The target is flagellar FliJ protein from Rhizoctonia solani.

Target sequence: MSSIPASTPVPKGKLSTAKYADHRERELRLLQEVAEDMKRDAEAEEARLVQAEKAFLAYIEELEGTYEDDTEGVAWFRLHYDEGLIELQQALAKAEADFKAEACKYAEEMNRLRGEIHAFDVKIEEIQKEQAKKKRKRAIETMQNILGAGNSR

Starting binder sequence: MREERILEEALRLRKKMPKSQRRLLDRLMERVERGDEEEAEEIYGIMEVFLAIYRKSQRKARR

Folding the sequences together gives this model.
Amino acid sequence: MSSIPASTPVPKGKLSTAKYADHRERELRLLQEVAEDMKRDAEAEEARLVQAEKAFLAYIEELEGTYEDDTEGVAWFRLHYDEGLIELQQALAKAEADFKAEACKYAEEMNRLRGEIHAFDVKIEEIQKEQAKKKRKRAIETMQNILGAGNSR
Amino acid sequence: MREERILEEALRLRKKMPKSQRRLLDRLMERVERGDEEEAEEIYGIMEVFLAIYRKSQRKARR
Repeated sequence: MSSIPASTPVPKGKLSTAKYADHRERELRLLQEVAEDMKRDAEAEEARLVQAEKAFLAYIEELEGTYEDDTEGVAWFRLHYDEGLIELQQALAKAEADFKAEACKYAEEMNRLRGEIHAFDVKIEEIQKEQAKKKRKRAIETMQNILGAGNSR
Repeated sequence: MREERILEEALRLRKKMPKSQRRLLDRLMERVERGDEEEAEEIYGIMEVFLAIYRKSQRKARR
């Protein structure tokens, strides 16, 4: 993931605030895509190793029933299989832990971006309310200034 | 590629393997040469586990 830019002051105008919110929304989507790709890759690697383990055991069973000359080799692998499998499982567990740690960093950043987008939305709503309030105030003042028009309902 | 690295390591470790382990590896390598691409992919997975177990054993024996 590219580095996250330094915080910038929130522009006060509605258009500038909306443009800034749009940039944050694009960043959020990019982070989501990276996180989804990381998850897919991790799941694919886990599935590959699981299948490889199953295929290895099937190979050992095949040899045990097929070739008398392979008995010593099969016995050797059966004796050492648990320790070798533990090493593979530990390597997978470490890769999963590293993935989860990195995914946690992405999740924290996504939550920060969601908070910023929400703050922009709140600010836009506040600006819209103030503009509407000023518009009503100017309309009332205009009506009050026009003699003879101020009797209308 | 992953397959190329597996084969390269297999050939390297084969030189040091006792006959009983080497025979099992040689059977896998023969099946890779004769099999179709789908069978070869499965056998590369078997070889990966095979070599991991052998490497673990070698590190343990040196200690």

All structures and statements about binding here come from computation, not from experiment.

Trial 1 applies p.Ile43Thr to the starting design, which is the first template (the best design so far). Ile43, in binder helix 3, has no stable contact with the target. The binder bearing this substitution is predicted to perform like the template, which is retained. Threonine makes no stable contact either, probably explaining why the added polarity matters little.

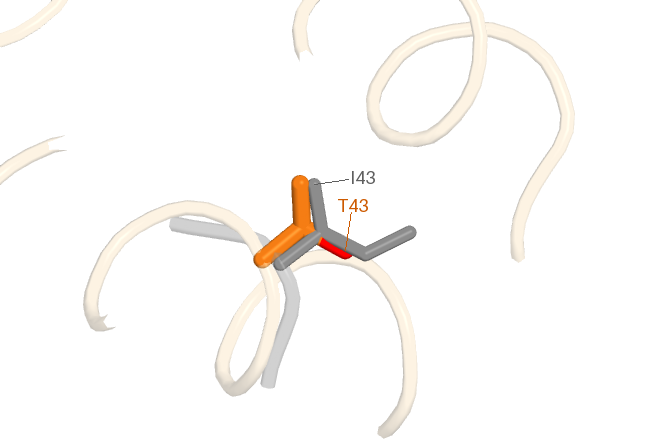
Close-up of p.Ile43Thr, with the old side chain gray and the new one orange; target residues, blue in these close-ups, are too distant to appear. In every panel, a dashed line is a polar contact in that particular model; some don't hold up in repeat predictions, and the text doesn't count them.

Trial 2 combines p.Glu48Asp + p.Phe50Ile + p.Ile53Ser + p.Lys60Tyr in helix 3. Glu48 and Lys60 form salt bridges with target Arg48 and Glu83, respectively. Phe50 and Ile53 meet target Phe56 and Phe77, with Ile53 also touching Trp76, His80, Tyr81 and Gly84. The set is predicted to render the binder far less potent than the template and is discarded. No reliable binding mode emerges. Reduced hydrophobic packing and disturbed ion pairs are both plausible causes.

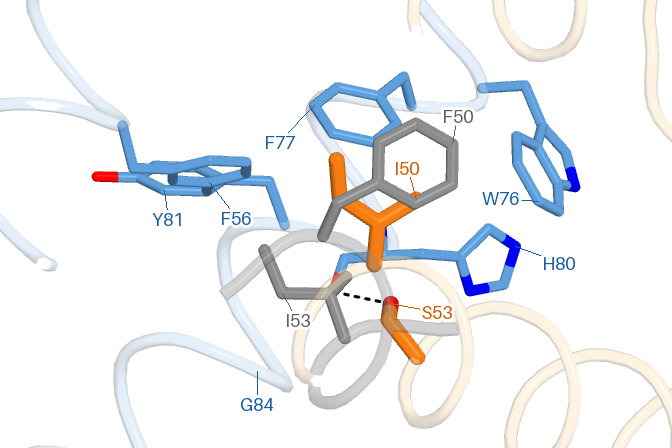
p.Ile53Ser and p.Phe50Ile with target Phe56, Trp76, Phe77, His80, Tyr81 and Gly84.

Trial 3 introduces p.Ser20Lys in helix 2, where serine rests against target Glu72. According to the prediction, the variant binds better than the template, and it becomes the new template. Lysine forms a salt bridge with Glu72 and extends to target Gly73 and Trp76, suggesting that both its charge and its length suit this acidic site. Elsewhere, binder Arg2 pairs with target Glu45 and binder Arg55 with target Glu87, while binder Lys56 loses contact with Glu87.

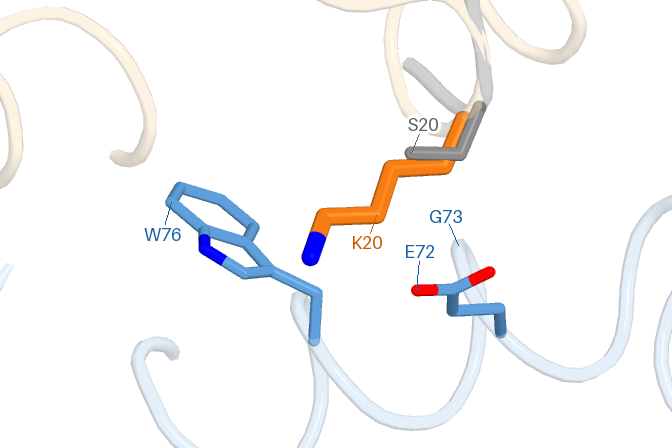
p.Ser20Lys with target Glu72, Gly73 and Trp76.

Trial 4 tests p.Gln21Val + p.Leu24Ile + p.Arg31Lys + p.Ile53Leu. In helix 2, Gln21 touches target Trp76 and Phe77, and Arg31 lies against target Tyr59 and pairs with Glu62. Leu24 contacts target Leu63, Asp70, Gly73, Val74 and Phe77, with a backbone hydrogen bond to Tyr59. Ile53 occupies the aromatic patch around target Phe56. Introduced into the template, the set produces a large loss in predicted binding and is dropped. The binder cannot be placed with confidence. The leucine and isoleucine exchanges preserve volume but move the branch point, which may spoil a close fit, although no substitution is isolated.

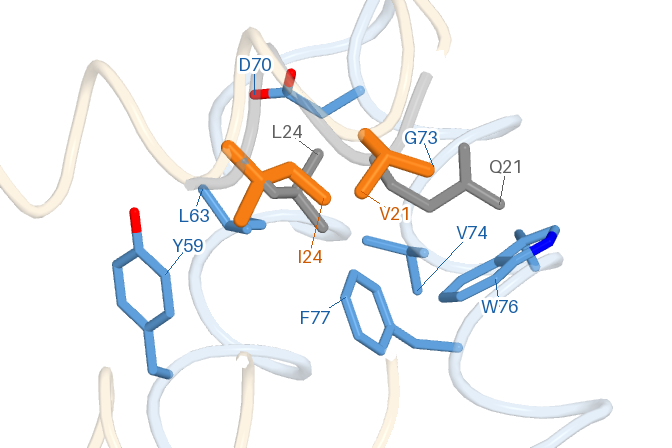
p.Leu24Ile and p.Gln21Val with target residues including Tyr59, Leu63, Trp76 and Phe77.

Trial 5 makes p.Ile53Met alone, at the residue nestled among target Phe56, Trp76, Phe77, His80, Tyr81 and Gly84. It makes for a much worse predicted binder, and the template stands. The model finds no dependable arrangement of the complex. Methionine is hydrophobic but longer and more flexible, so the site appears to need isoleucine's compact, beta-branched shape. This is consistent with the earlier sets containing serine or leucine here.

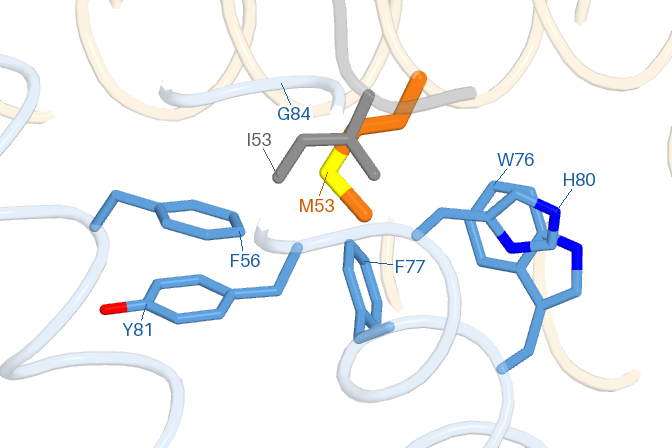
p.Ile53Met with target Phe56, Trp76, Phe77, His80, Tyr81 and Gly84.

Trial 6 combines p.Lys20Met + p.Arg23Met + p.Glu48Gln + p.Ser57Asn. Lys20 and Glu48 pair with target Glu72 and Arg48, while Arg23 touches target Asp69 and Ser57 touches target Trp76. The binder bearing them is predicted to underperform the template by a wide margin and is set aside. Its placement is uncertain. Neutralizing residues that face opposite charges could account for this, as could the larger side chain beside Trp76.

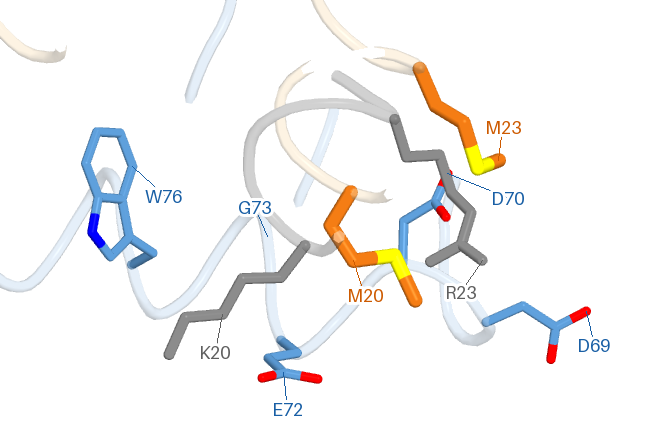
p.Lys20Met and p.Arg23Met with target Asp69, Asp70, Glu72, Gly73 and Trp76.

Trial 7 introduces p.Ile46Trp in helix 3, where isoleucine sits against target Ala55, Phe56 and Tyr59. The substitution is predicted to render the binder far less potent than the template and is not kept. Tryptophan touches the same residues, but binder Arg2 loses target Glu45 and Arg48. Binder Phe50 and Tyr54 gain contact with target Trp76, and binder Arg27 with target Leu63. The bulky indole may shift the binder on the target surface.

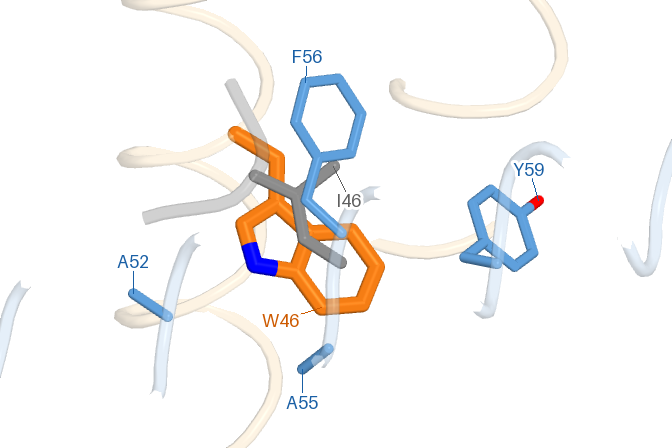
p.Ile46Trp with target Ala52, Ala55, Phe56 and Tyr59.

Trial 8 tests p.Glu42Met, at a helix 3 residue that touches target Ala55. According to the prediction, the variant binds much worse than the template, which remains in place. Methionine still meets Ala55. Binder Leu24 loses target Val74, and binder Lys56 regains target Glu87. These small changes do not explain so large a loss.

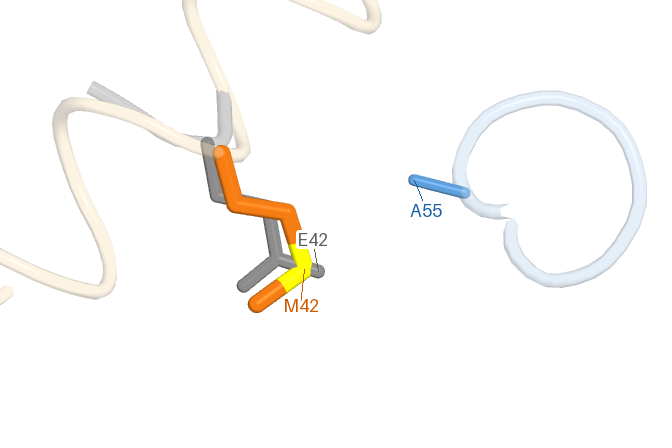
p.Glu42Met with target Ala55.

Trial 9 makes p.Arg2Tyr in helix 1. Arg2 pairs with target Glu45 but also lies against the like-charged target Arg48. Introduced into the template, tyrosine produces essentially no net change in predicted binding and is not adopted. It rests on Arg48 and hydrogen-bonds to it, while the Glu45 salt bridge disappears, as does that between binder Arg55 and target Glu87. Relief of repulsion may offset the lost attraction.

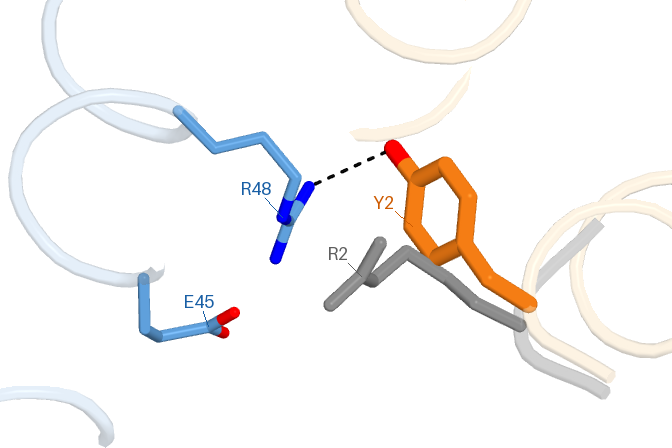
p.Arg2Tyr with target Glu45 and Arg48.

Trial 10 combines p.Lys20Phe + p.Leu24Lys + p.Leu28Phe + p.Ile46Met. Lys20 pairs with target Glu72, Leu24 lies among target Leu63, Val74 and Phe77, and both Leu28 and Ile46 touch target Tyr59. The set makes for a far worse predicted binder and is discarded. No trustworthy complex is obtained. Placing a charge in the largely nonpolar site of Leu24 is a likely cost, but the lost salt bridge and altered packing around Tyr59 may also contribute.

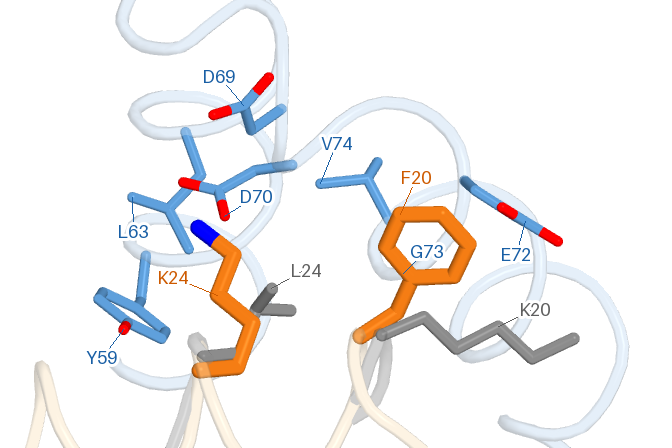
p.Leu24Lys and p.Lys20Phe, laid onto the earlier design's pose, with target residues including Tyr59, Leu63, Glu72 and Val74.

Trial 11 introduces p.Arg59Lys late in helix 3, where arginine forms a salt bridge with target Glu87. The binder bearing lysine is predicted to perform like the template, which is kept. The salt bridge persists, suggesting that either positive side chain serves.

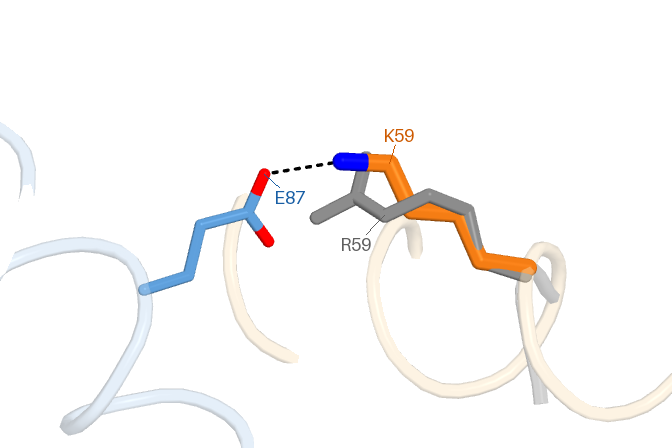
p.Arg59Lys with target Glu87.

Trial 12 tests p.Arg2Lys + p.Lys20Met + p.Arg23Ser + p.Lys60Arg. Arg2, Lys20 and Lys60 pair with target Glu45, Glu72 and Glu83, respectively, and Arg23 touches target Asp69. The set is predicted to render the binder far less potent than the template and is dropped. The binding geometry is unresolved. As in trial 6, positions 20 and 23 lose their positive charges beside an acidic stretch of the target, a possible shared cause that neither trial isolates.

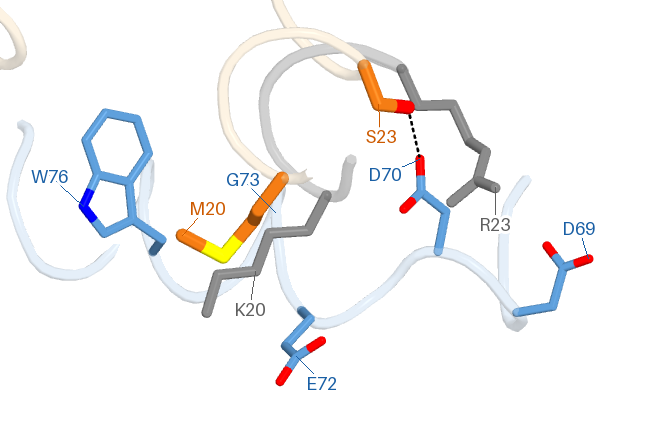
p.Lys20Met and p.Arg23Ser with target Asp69, Asp70, Glu72, Gly73 and Trp76.

Trial 13 makes p.Lys56Gly in helix 3, where lysine lies against target Glu83 and Gly84 without forming a salt bridge. According to the prediction, the variant binds better than the template and replaces it. Glycine only grazes target Glu83 and Glu87. Binder Ser57 gains target His80, binder Ile53 loses target Trp76, and binder Glu48 approaches the like-charged target Glu45. Although glycine usually destabilizes helices, removing the long side chain may let this one settle more comfortably against the target.

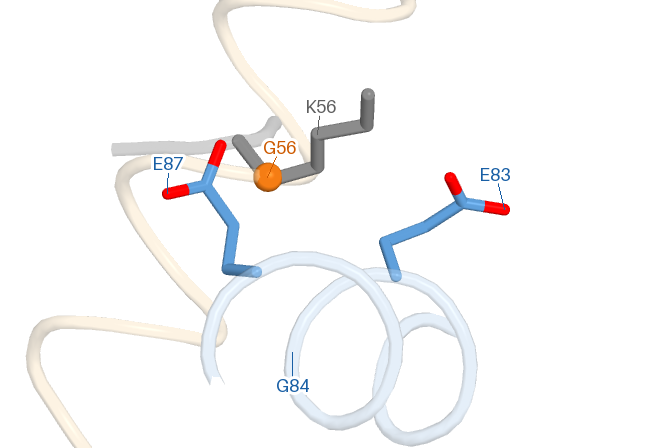
p.Lys56Gly with target Glu83, Gly84 and Glu87.

Trial 14 applies p.Tyr54Val to a helix 3 residue in marginal contact with target Trp76. Introduced into the template, it produces a large loss in predicted binding and is not retained. Valine touches target Phe77, and binder Ile53 regains Trp76, but binder Leu24, Arg27 and Ser57 lose packing against target Val74, Asp70 and His80, respectively. These scattered changes suggest that tyrosine helps support the binder's interface helices despite its slight direct contact.

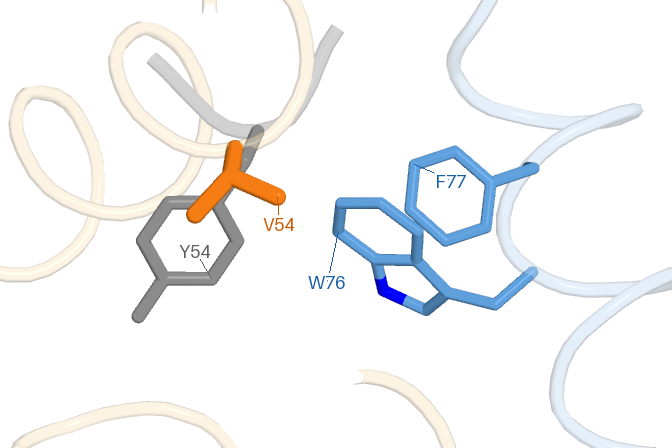
p.Tyr54Val with target Trp76 and Phe77.

Trial 15 combines p.Leu13Glu + p.Ser57Ala + p.Gln58Arg + p.Arg63Gln. Ser57 touches target Trp76 and His80, whereas Leu13 in helix 1, Gln58 in helix 3 and the terminal Arg63 make no stable contact. The set makes for a better predicted binder and is carried forward as the template. Ala57 keeps both contacts, and the other new residues remain off the interface. Binder Tyr54 now rests on Trp76, and binder Arg55 against target Glu87. Alanine favors helices and may suit its aromatic neighbors, but the gain cannot be assigned to one substitution.

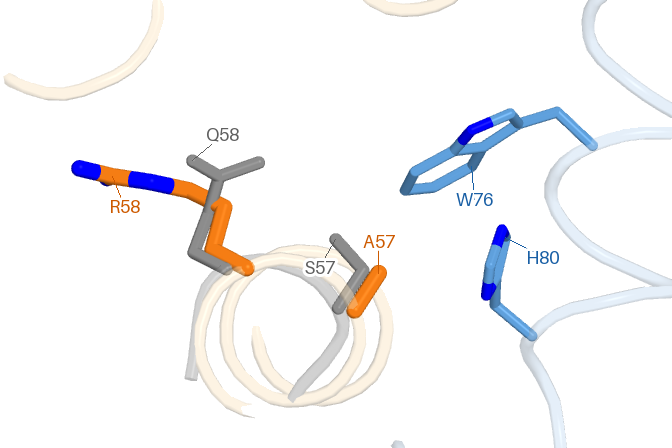
p.Ser57Ala and p.Gln58Arg with target Trp76 and His80.

Trial 16 introduces p.Leu24Phe, where leucine contacts target Tyr59, Leu63, Asp70, Gly73, Val74 and Phe77. The binder bearing phenylalanine is predicted to underperform the template, which stands. The ring reaches target Phe56 and Ile60 and retains Tyr59, Leu63 and Phe77, but Asp70, Gly73, Val74 and the backbone hydrogen bond to Tyr59 are lost. Binder Gln21 loses Phe77, and binder Arg23 exchanges a hydrogen bond to the target Asp69 backbone for a salt bridge with Asp70. The ring apparently cannot sit where leucine does.

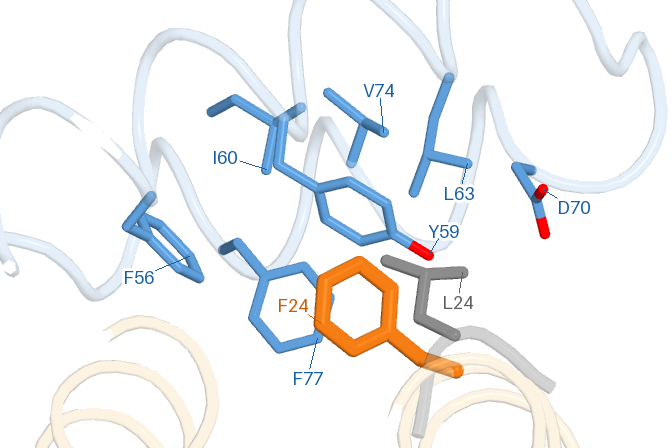
p.Leu24Phe with target residues including Phe56, Tyr59, Ile60, Leu63 and Phe77.

Trial 17 tests p.Lys60Arg alone, at the salt bridge with target Glu83. The substitution is predicted to render the binder less potent than the template and is not adopted. Arginine keeps the bridge and adds a hydrogen bond to the Glu83 backbone, but binder Ala52 and Arg55 lose packing against target Gly84 and Glu87. Accommodating the larger guanidinium group may displace this end of helix 3.

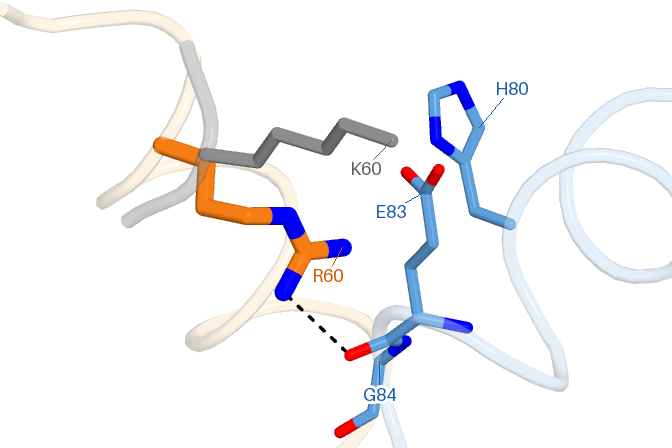
p.Lys60Arg with target His80, Glu83 and Gly84.

Trial 18 makes p.Glu42Trp, again beside target Ala55. According to the prediction, the variant binds about as well as the template, which is retained. Tryptophan touches only Ala55, while binder Arg23 gains a salt bridge with target Asp70 and binder Arg31 loses target Tyr59. Although the template has since changed, this tolerance argues against charge removal or added bulk alone explaining the methionine result.

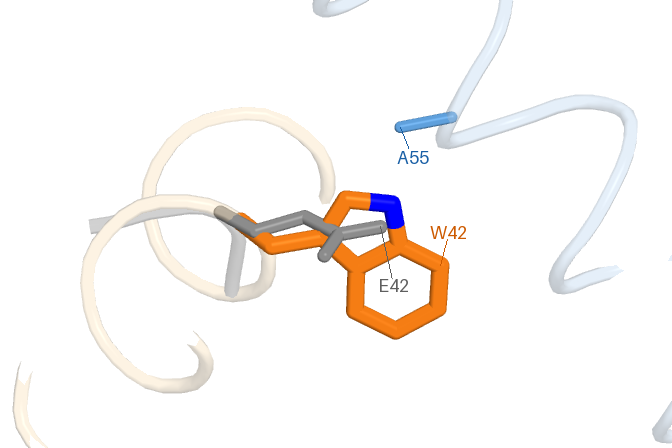
p.Glu42Trp with target Ala55.

Trial 19 applies p.Arg2Glu, reversing the charge that pairs with target Glu45 and lies near target Arg48. Introduced into the template, it produces no appreciable change in predicted binding and is not kept. Glutamate merely brushes Arg48. Together with the tyrosine variant, this suggests that position 2 contributes little overall.

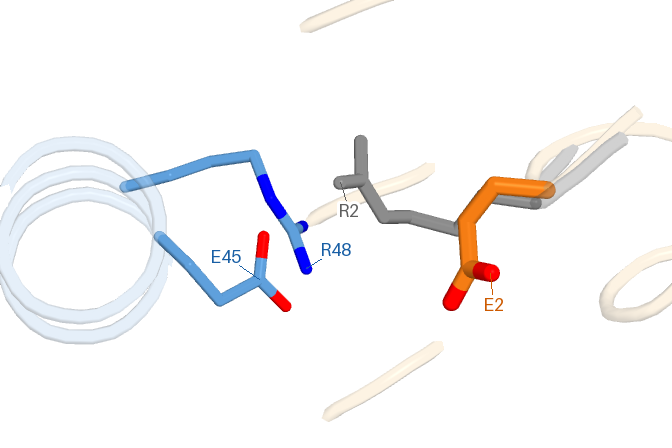
p.Arg2Glu with target Glu45 and Arg48.

The best design is the template from trial 15, carrying p.Leu13Glu + p.Ser20Lys + p.Lys56Gly + p.Ser57Ala + p.Gln58Arg + p.Arg63Gln. It is predicted to bind far better than the starting design, with a confidently modelled interface.

Final binder sequence: MREERILEEALRERKKMPKKQRRLLDRLMERVERGDEEEAEEIYGIMEVFLAIYRGARRKARQ

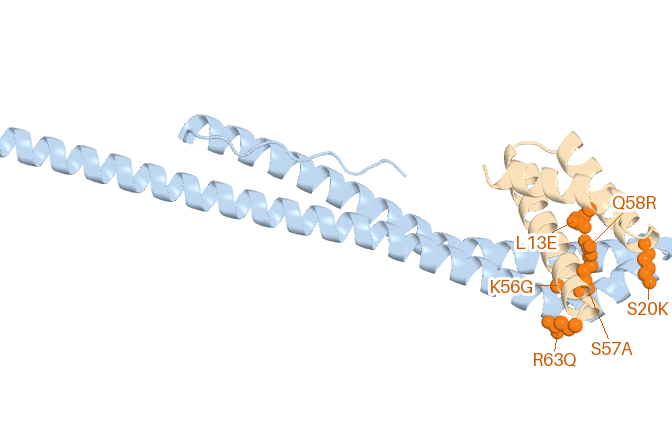
The final complex, with the target pale blue, the binder pale orange and side chains differing from the start as orange spheres.

The predictions favor a closely fitted hydrophobic core on binder helices 2 and 3, covering target Phe56, Tyr59, Leu63 and Phe77. Binder Leu24, Ile46 and Ile53 are best left as branched aliphatic residues of their present shape, alongside Val49 and Phe50. Tyrosine is preferred over valine at binder position 54, near target Trp76. Small side chains appear to suit the adjoining positions: glycine at 56 and, less certainly, alanine at 57.

Around this core, the predictions favor positive side chains facing the target's acids. Binder Lys20 has the clearest support, although the final model shows it touching target Glu72 without the earlier salt bridge. Binder Arg27, Arg31 and Lys60 pair with target Asp70, Glu62 and Glu83, and binder Arg55 and Arg59 with target Glu87. Position 59 also accepts lysine, whereas position 60 prefers lysine to arginine. Binder positions 2 and 43 tolerate the single substitutions tested. The changes to avoid, by these predictions, are aromatic bulk at 24 or 46, methionine at 42 or 53, and combinations that strip positive charge from 20 and 23.